How does a small protein grip a surface that is part positive charge, part nonpolar patch and part exposed backbone? That is the chemical problem at this site on a DUF1636 domain-containing protein from Methylosinus, and the binder facing it is a 69-residue minibinder. All structures and binding effects described here are computed predictions, not experimental findings.

Target sequence: MSQPETTVPKTTVYVCTVCRAKDDPEARPGKALLEAFDARLSAEDRAIVTAEPVECLGVCSRPCTVAMAARGKWTYVLGDFDTAADVDDLIESARRYTASETGLVPKKDRPEAMRKGVISRTPPAPRG

Starting binder: SVRANVEFAYKALLVDDDLDNKGGKAEFARLLKAFVDAPSEANRRGLIRFFERYGREFPGYKAYLMRVL

Computed backbone of the complex, before any changes:
């Protein structure tokens, strides 16, 4: 038996846990988003996607803010994710990001929450 | 290697539908592929000249490649 070594780096989804809801400054919707995202990942998804909290991604004006990153790939920072409505879109975004060799996900392939939520995309450092 | 980094940029460009300059994208793709196929000094200079003229329209790609070209 031989499975080829995976060439697809594991994807980390960072979820900002300190952003406040616009209408409720006591709420921390990112904690709920992270919990819901992690709870809904399938066993297959967990092999290639992990979710991590982050104290801040620097874009608290567009909660909920997330980033998708993997070694050697472009990195996305996304905003405006709704904890109740957008968890499935975030999971699908992470799957499509993971499947992308470069990390770029064409606009035509983006789930709606990702399509409207992109704040930035940053290239990886060049490697030898 | 420089060739490997250029090939990565080429693969990224082929799926990148966020770019406004469609004619520039097509020329960029030709220059990237030419370098991947034949990493000559002439083809390297072709990429550098492309970035001198159009680099602001392809900023992530310029940032990625100019350190290795």
């Amino acid at each position: 038996m031989s499975q080829p070594e995976t060439t697809v780096p594991k994807t980390t989804v960072y979820v900002c846990t300190v952003c406040r809801a616009k209408d409720d400054p006591e709420a921390r919707p990112g904690k709920a988003l992270l919990e819901a995202f992690d709870a809904r990942l399938s066993a297959e998804d967990r092999a290639i996607v992990t979710a991590e909290p982050v104290e801040c991604l620097g874009v608290c004006s567009r909660p909920c803010t997330v980033a998708m990153a993997a070694r050697g790939k472009w990195t996305y920072v996304l905003g405006d994710f709704d904890t109740a409505a957008d968890v499935d879109d975030l999971i699908e975004s992470a799957r499509r990001y993971t499947a992308s060799e470069t990390g770029l996900v064409p606009k035509k392939d983006r789930p709606e929450a990702m399509r409207k939520g992109v704040i930035s995309r940053t290239p990886p450092a060049p490697r030898g | 290697s420089v060739r490997a980094n250029v090939e990565f940029a080429y693969k990224a460009l082929l799926v990148d539908d966020d770019l406004d300059n469609k004619g520039g994208k097509a020329e960029f793709a030709r220059l990237l592929k030419a370098f991947v196929d034949a990493p000559s000094e002439a083809n390297r200079r072709g990429l550098i000249r492309f970035f001198e003229r159009y680099g602001r329209e392809f900023p992530g790609y310029k940032a990625y490649l100019m350190r290795v070209l």

The binder's first helix lies along the target's Trp74, Glu101 and Thr102. In the following loop, binder Asp16, Asp17 and Asp18 face target Lys107, Lys108, Arg110 and Arg121. The fourth helix covers target Trp74 and the proline-rich stretch from Pro123 to Pro126. Each step makes replacements in the current lead, initially this starting design, and is compared with it.

Problem: What does D17S+R67Q do?

Solution: Predicted affinity falls. Binder Asp17 rests against target Pro106 and Lys107 and hydrogen-bonds to the backbone of Lys107 and Lys108, whereas serine keeps no steady contact. Binder Asp18 also loses its salt bridge to target Arg110. The new Gln67 reaches target Pro126, but the loop's losses probably outweigh that gain.

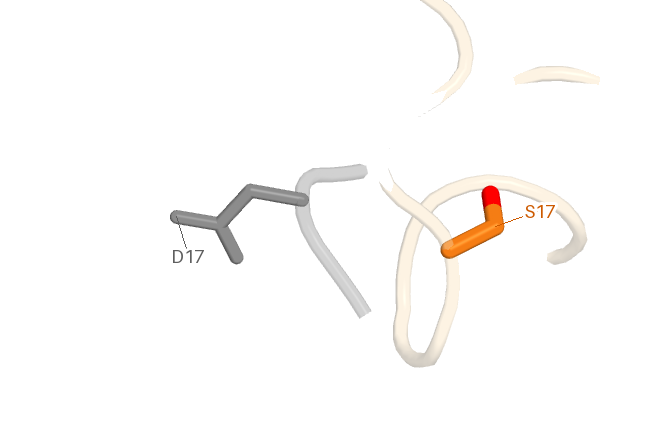
D17S, with the old binder laid onto the new pose and no target residue near enough to draw; close-ups show old side chains in gray, new ones in orange and target residues in blue. In every panel, a dashed line is a polar contact in that particular model; only those that persist from model to model count as bonds in the text.

Problem: How does V15A+D17S fare?

Solution: The modelled interaction gets much weaker, and no reliable pose emerges. Binder Val15 only grazes target Leu104 and Pro106, so trimming it removes little direct contact. Losing Asp17's hydrogen bonds is the likelier cause, although alanine may add to the damage.

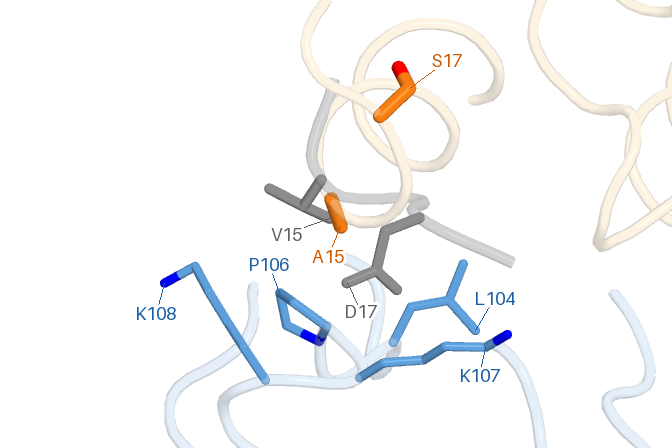
V15A+D17S, shown with target Leu104, Pro106, Lys107 and Lys108.

Problem: What happens with S1P+D17N?

Solution: Predicted affinity drops. Binder residue 1 merely brushes the target's tail before and after. Asparagine is close to aspartate in shape, yet Asn17 holds no steady contact, and the bridge from binder Asp18 to target Arg110 goes again. This suggests that position 17 needs its negative charge.

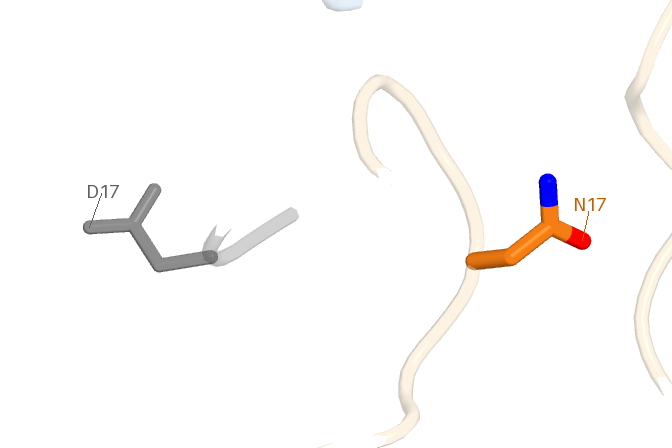
D17N, with the old binder laid onto the new pose and no target residue near enough to draw.

Problem: What is the effect of D17R+Y64K?

Solution: Predicted affinity falls sharply, leaving the binder's placement uncertain. Arginine brings positive charge to a spot facing target lysines. Lysine removes the fourth-helix tyrosine that covers target Pro123 through Pro126, where an aromatic face suits the proline rings. Either change could be responsible.

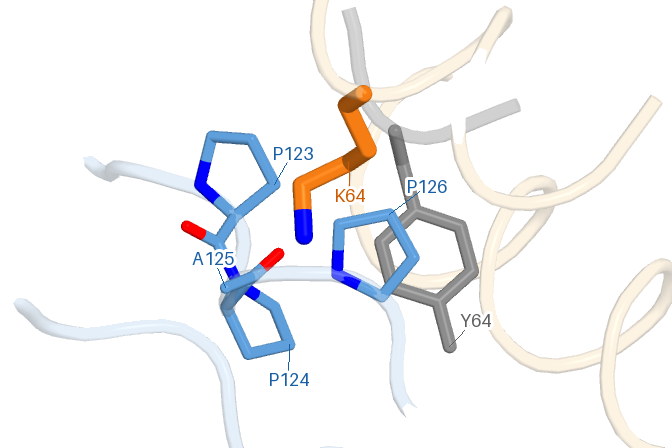
Y64K, laid onto the earlier design's pose, with target Pro123, Pro124, Ala125 and Pro126.

Problem: Where does D17N+K33R+A38N lead?

Solution: To a far weaker modelled interaction, with no dependable pose. Binder Lys33, in the second helix, and Ala38, in a loop, have no steady target contacts to lose. Suspicion falls on Asp17 again, but the contacts do not explain why this drop exceeds the earlier one with asparagine.

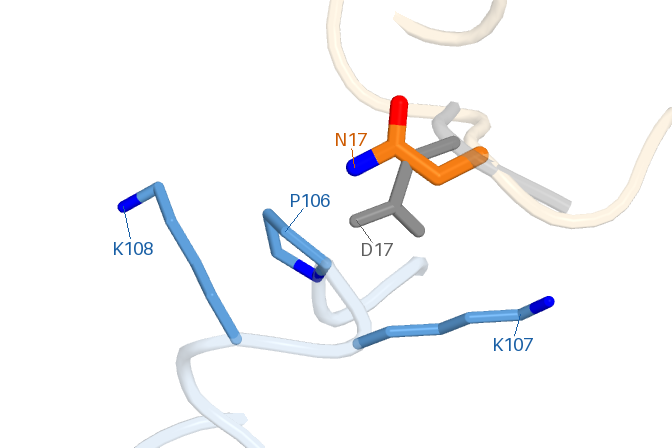
D17N, shown with target Pro106, Lys107 and Lys108.

Problem: What does A12S+D18E+G55P do?

Solution: Predicted affinity rises greatly, and this becomes the current lead. In the first helix, Ser12 keeps alanine's contact with target Thr102 and adds a hydrogen bond to Trp74. The longer Glu18 retains the contact with target Lys107 and the salt bridge to Arg110, and now lies against Arg121 instead of bridging to it. Binder Phe8 also gains target Gly72. Pro55 makes no steady target contact, though it might stiffen its loop. The credit cannot be divided among the replacements.

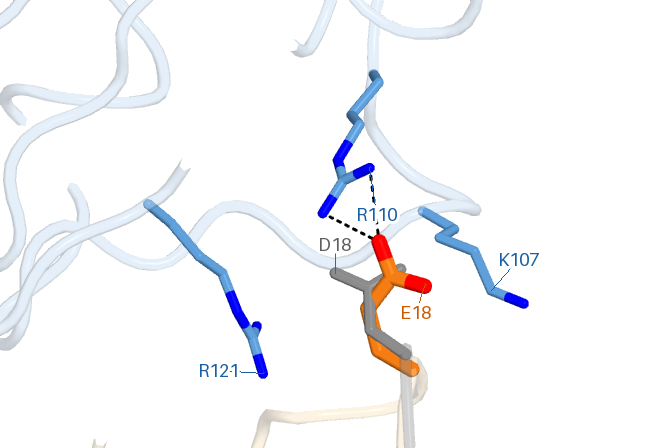
D18E, shown with target Lys107, Arg110 and Arg121.

Problem: How does S12W+G60V compare?

Solution: The modelled interaction gets much weaker. Binder Trp12 spreads across target Trp74, Thr102, Leu104, Pro123 and Pro124, and the loop residue Val60 presses on Trp74 and Pro123, which glycine only skims. However, serine's hydrogen bond is gone, and binder Phe8 loses target Gly72, Trp74 and Thr102. The added bulk seems to push Phe8 out of place.

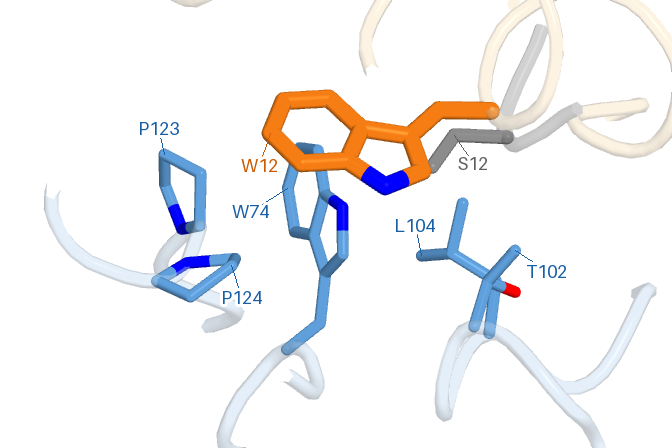
S12W, shown with target Trp74, Thr102, Leu104, Pro123 and Pro124.

Problem: What comes of S12W+V15T+Y64Q?

Solution: Predicted affinity falls steeply, and the model finds no convincing arrangement. Tryptophan again replaces the small binder serine bonded to target Trp74, threonine makes the peripheral position 15 more polar, and glutamine removes the ring covering the target's prolines. Crowding and lost packing may both contribute.

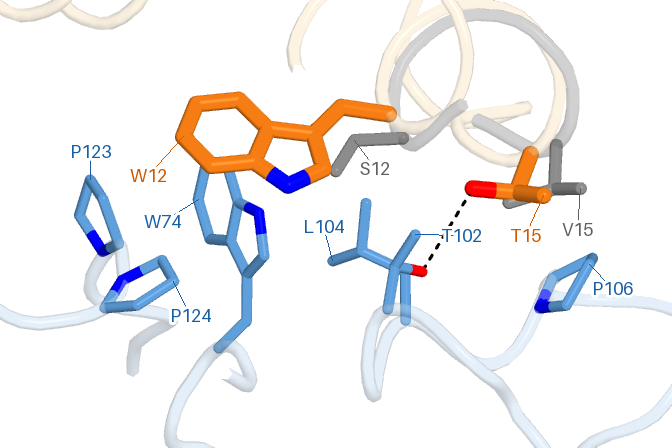
S12W+V15T, shown with target Trp74, Thr102, Leu104, Pro106, Pro123 and Pro124.

Problem: What about S12V+V15E+Y64W?

Solution: Here the modelled interaction gets far weaker, without a trustworthy pose. Binder Val12 has no hydroxyl for target Trp74, and Glu15 puts charge near the nonpolar Leu104 and Pro106. Binder Trp64 is still aromatic but larger than tyrosine, and with these companions its own fit cannot be judged.

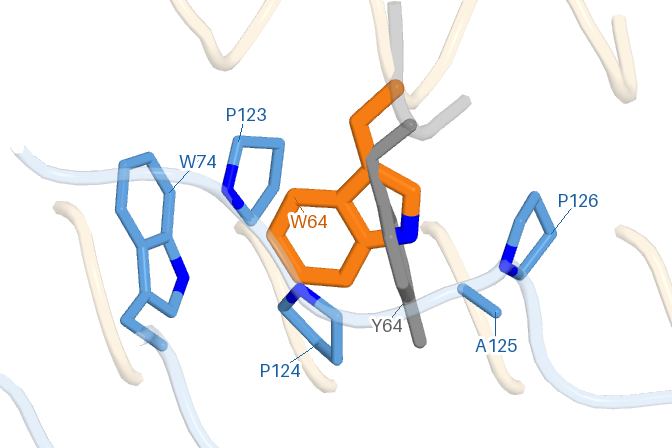
Y64W, shown with target Trp74 and Pro123 through Pro126.

Problem: How does the design respond to V15Y+Y61T?

Solution: Predicted affinity falls a long way. Despite its size, binder Tyr15 only brushes target Pro106. In the fourth helix, Thr61 loses tyrosine's contact with target Trp74, while binder Phe8, Ser12 and Tyr64 each give up a contact nearby. Tyr61 plausibly supports this whole cluster.

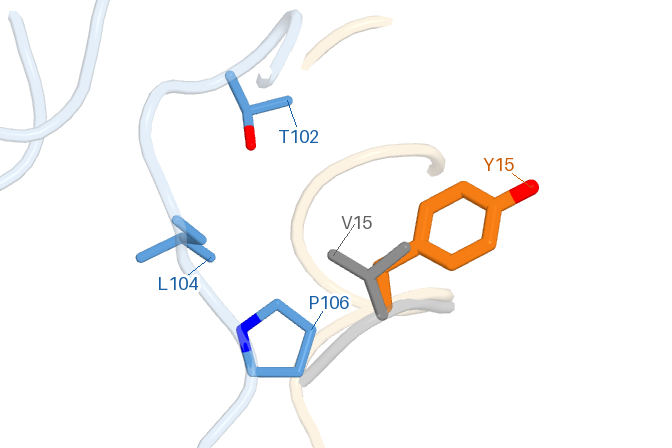
V15Y, shown with target Thr102, Leu104 and Pro106.

Problem: What does D16E+D17E do?

Solution: The modelled interaction weakens greatly, and the pose becomes unreliable. In the current lead, binder Asp16 touches target Leu104 and forms a salt bridge with Arg121, while Asp17 binds the backbone. Both replacements preserve charge but add a methylene group, so the loop apparently depends on side-chain length too.

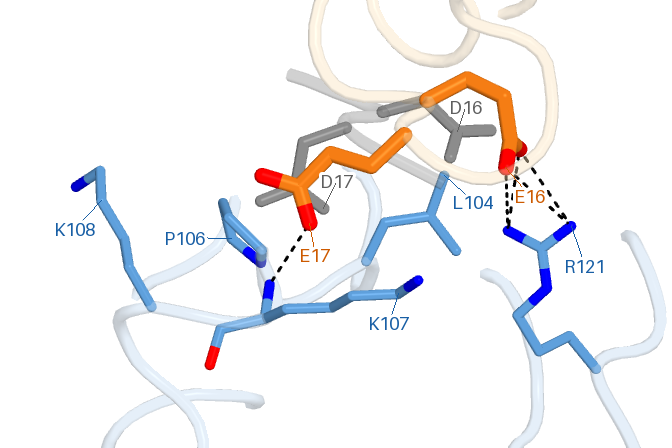
D16E+D17E, shown with target Leu104, Pro106, Lys107, Lys108 and Arg121.

Problem: What follows from D17G+G60P+Y61S?

Solution: Predicted affinity falls heavily, with no settled binding geometry. Glycine removes the binder carboxylate facing target Lys107 and Lys108, serine removes the ring against Trp74, and proline restricts the backbone just before the fourth helix. Separate parts of the interface are probably disturbed at once.

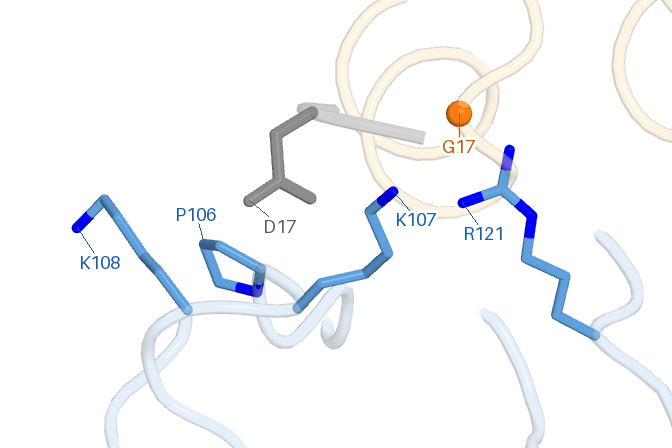
D17G, laid onto the earlier design's pose, with target Pro106, Lys107, Lys108 and Arg121.

Problem: How does S1T+F8V+V68S perform?

Solution: The modelled interaction gets much weaker. Binder Phe8 nestles among target Gly72, Trp74, Thr102 and Pro124, but valine hardly reaches that patch and misses Trp74 altogether. Binder Ser68 gives up valine's contact with target Pro126, and residue 1 has no steady contact either way. Lost nonpolar packing is the likely cost.

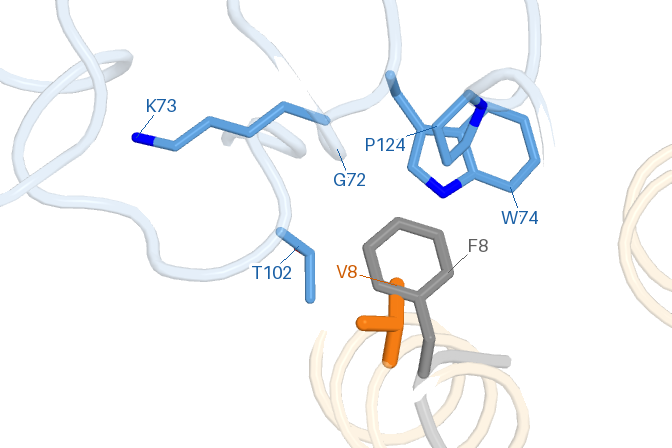
F8V, shown with target Gly72, Lys73, Trp74, Thr102 and Pro124.

Problem: What is the result of E18A+Y64M?

Solution: Predicted affinity drops sharply. Binder Ala18 loses the salt bridge to target Arg110 and the contact with Lys107, and neighbouring Asp17 loses its bond to Lys108. Binder Met64 touches target Trp74 and Pro123 but leaves Pro124 and Pro126, suggesting that a flexible chain covers the prolines less well than a ring.

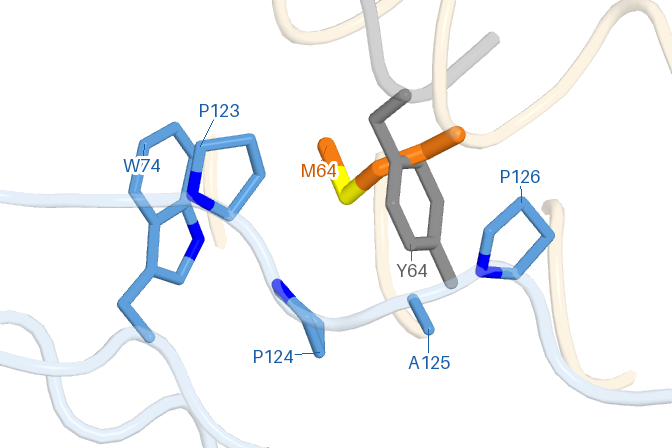
Y64M, shown with target Trp74 and Pro123 through Pro126.

Problem: What does N5D+R67Q do?

Solution: The modelled interaction gets stronger, and this becomes the current lead. Binder Asn5, in the first helix, touches target Pro126 and hydrogen-bonds to the backbone of Arg127. Aspartate keeps both, lies against Arg127 and adds a bond to the Gly128 backbone. Binder Ser1 also forms a backbone hydrogen bond with Gly128. Gln67 touches target Pro126 just as arginine does in the previous lead. The contacts point to Asp5, though both replacements lower the binder's charge near a basic target and neither is tested alone.

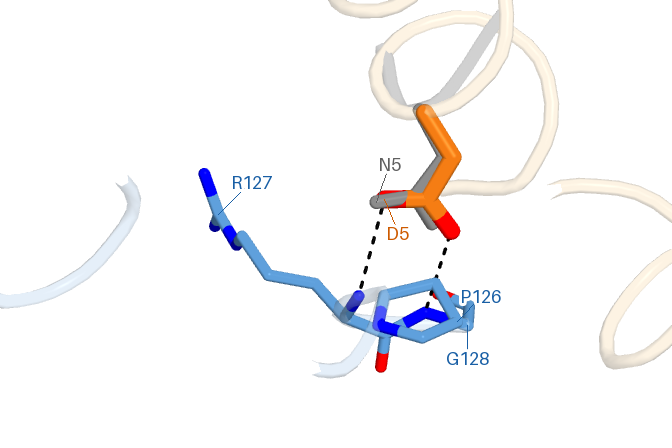
N5D, shown with target Pro126, Arg127 and Gly128.

Problem: What happens with F8H+D16E+L19Y?

Solution: Predicted affinity falls markedly. Binder His8 gains a hydrogen bond to the backbone of target Gly72 but loses Trp74. Binder Glu16 retains aspartate's contacts with target Leu104 and Arg121, and loop residue 19 only grazes Arg121 before and after. As with valine at position 8, the missing contact with Trp74 is a plausible cause.

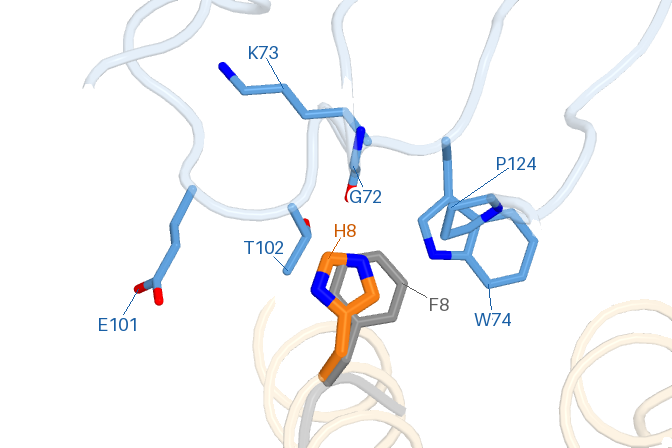
F8H, shown with target Gly72, Lys73, Trp74, Glu101, Thr102 and Pro124.

Problem: How does D5E+E18D turn out?

Solution: The modelled interaction gets weaker. Binder Glu5 keeps aspartate's contacts and adds a salt bridge to target Arg127, while Asp18 bridges to both Arg110 and Arg121. Yet binder Ser1 loses its backbone bond to target Gly128, and residue 18 no longer lies against Arg121. Fit may matter more here than extra charge pairs, although the contacts do not settle the cause.

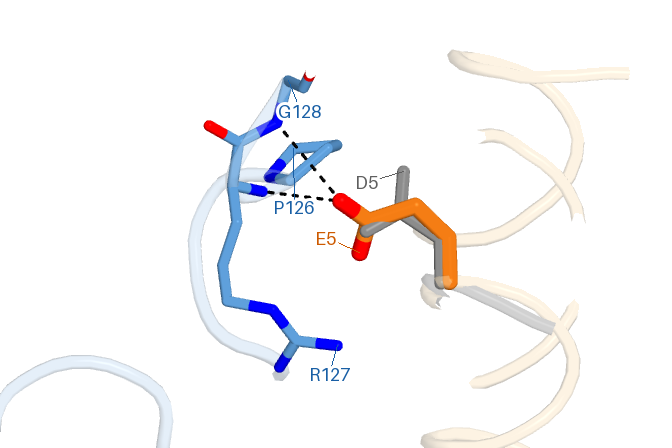
D5E, shown with target Pro126, Arg127 and Gly128.

The best design overall carries A12S+D18E+G55P and N5D+R67Q. Its predicted affinity is far above that of the start, and its interface is modelled with confidence.

Final binder: SVRADVEFAYKSLLVDDELDNKGGKAEFARLLKAFVDAPSEANRRGLIRFFERYPREFPGYKAYLMQVL

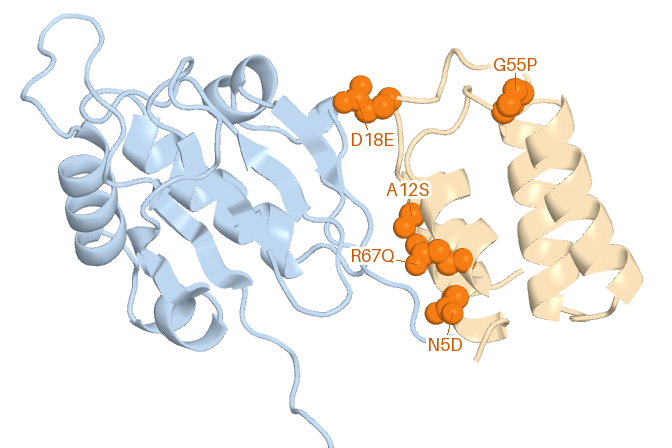
The whole final complex, with the target in pale blue, the binder in pale orange and side chains that differ from the start as orange spheres.

What does this target want from a binder? At its basic patch, the predictions favor an acidic loop with particular side-chain lengths: binder Asp16 toward target Arg121, Asp17 against the backbone of Lys107 and Lys108, and Glu18 reaching Arg110. Every variant that replaces Asp17 has lower predicted affinity, though each carries other changes too.

Around target Trp74, they favor binder Phe8 and Tyr61, with a small hydrogen-bonding serine at position 12 and Lys11 paired with the nearby target Glu101. Along the target's tail, they favor binder Tyr64 and Val68 against the prolines and Asp5 bonded to the backbone of Arg127 and Gly128.

The predictions argue against bulk at binder position 12, giving up the rings at 8, 61 or 64, and removing the loop's negative charges. They also caution against treating aspartate and glutamate as interchangeable, or assuming that an added contact makes up for one it displaces.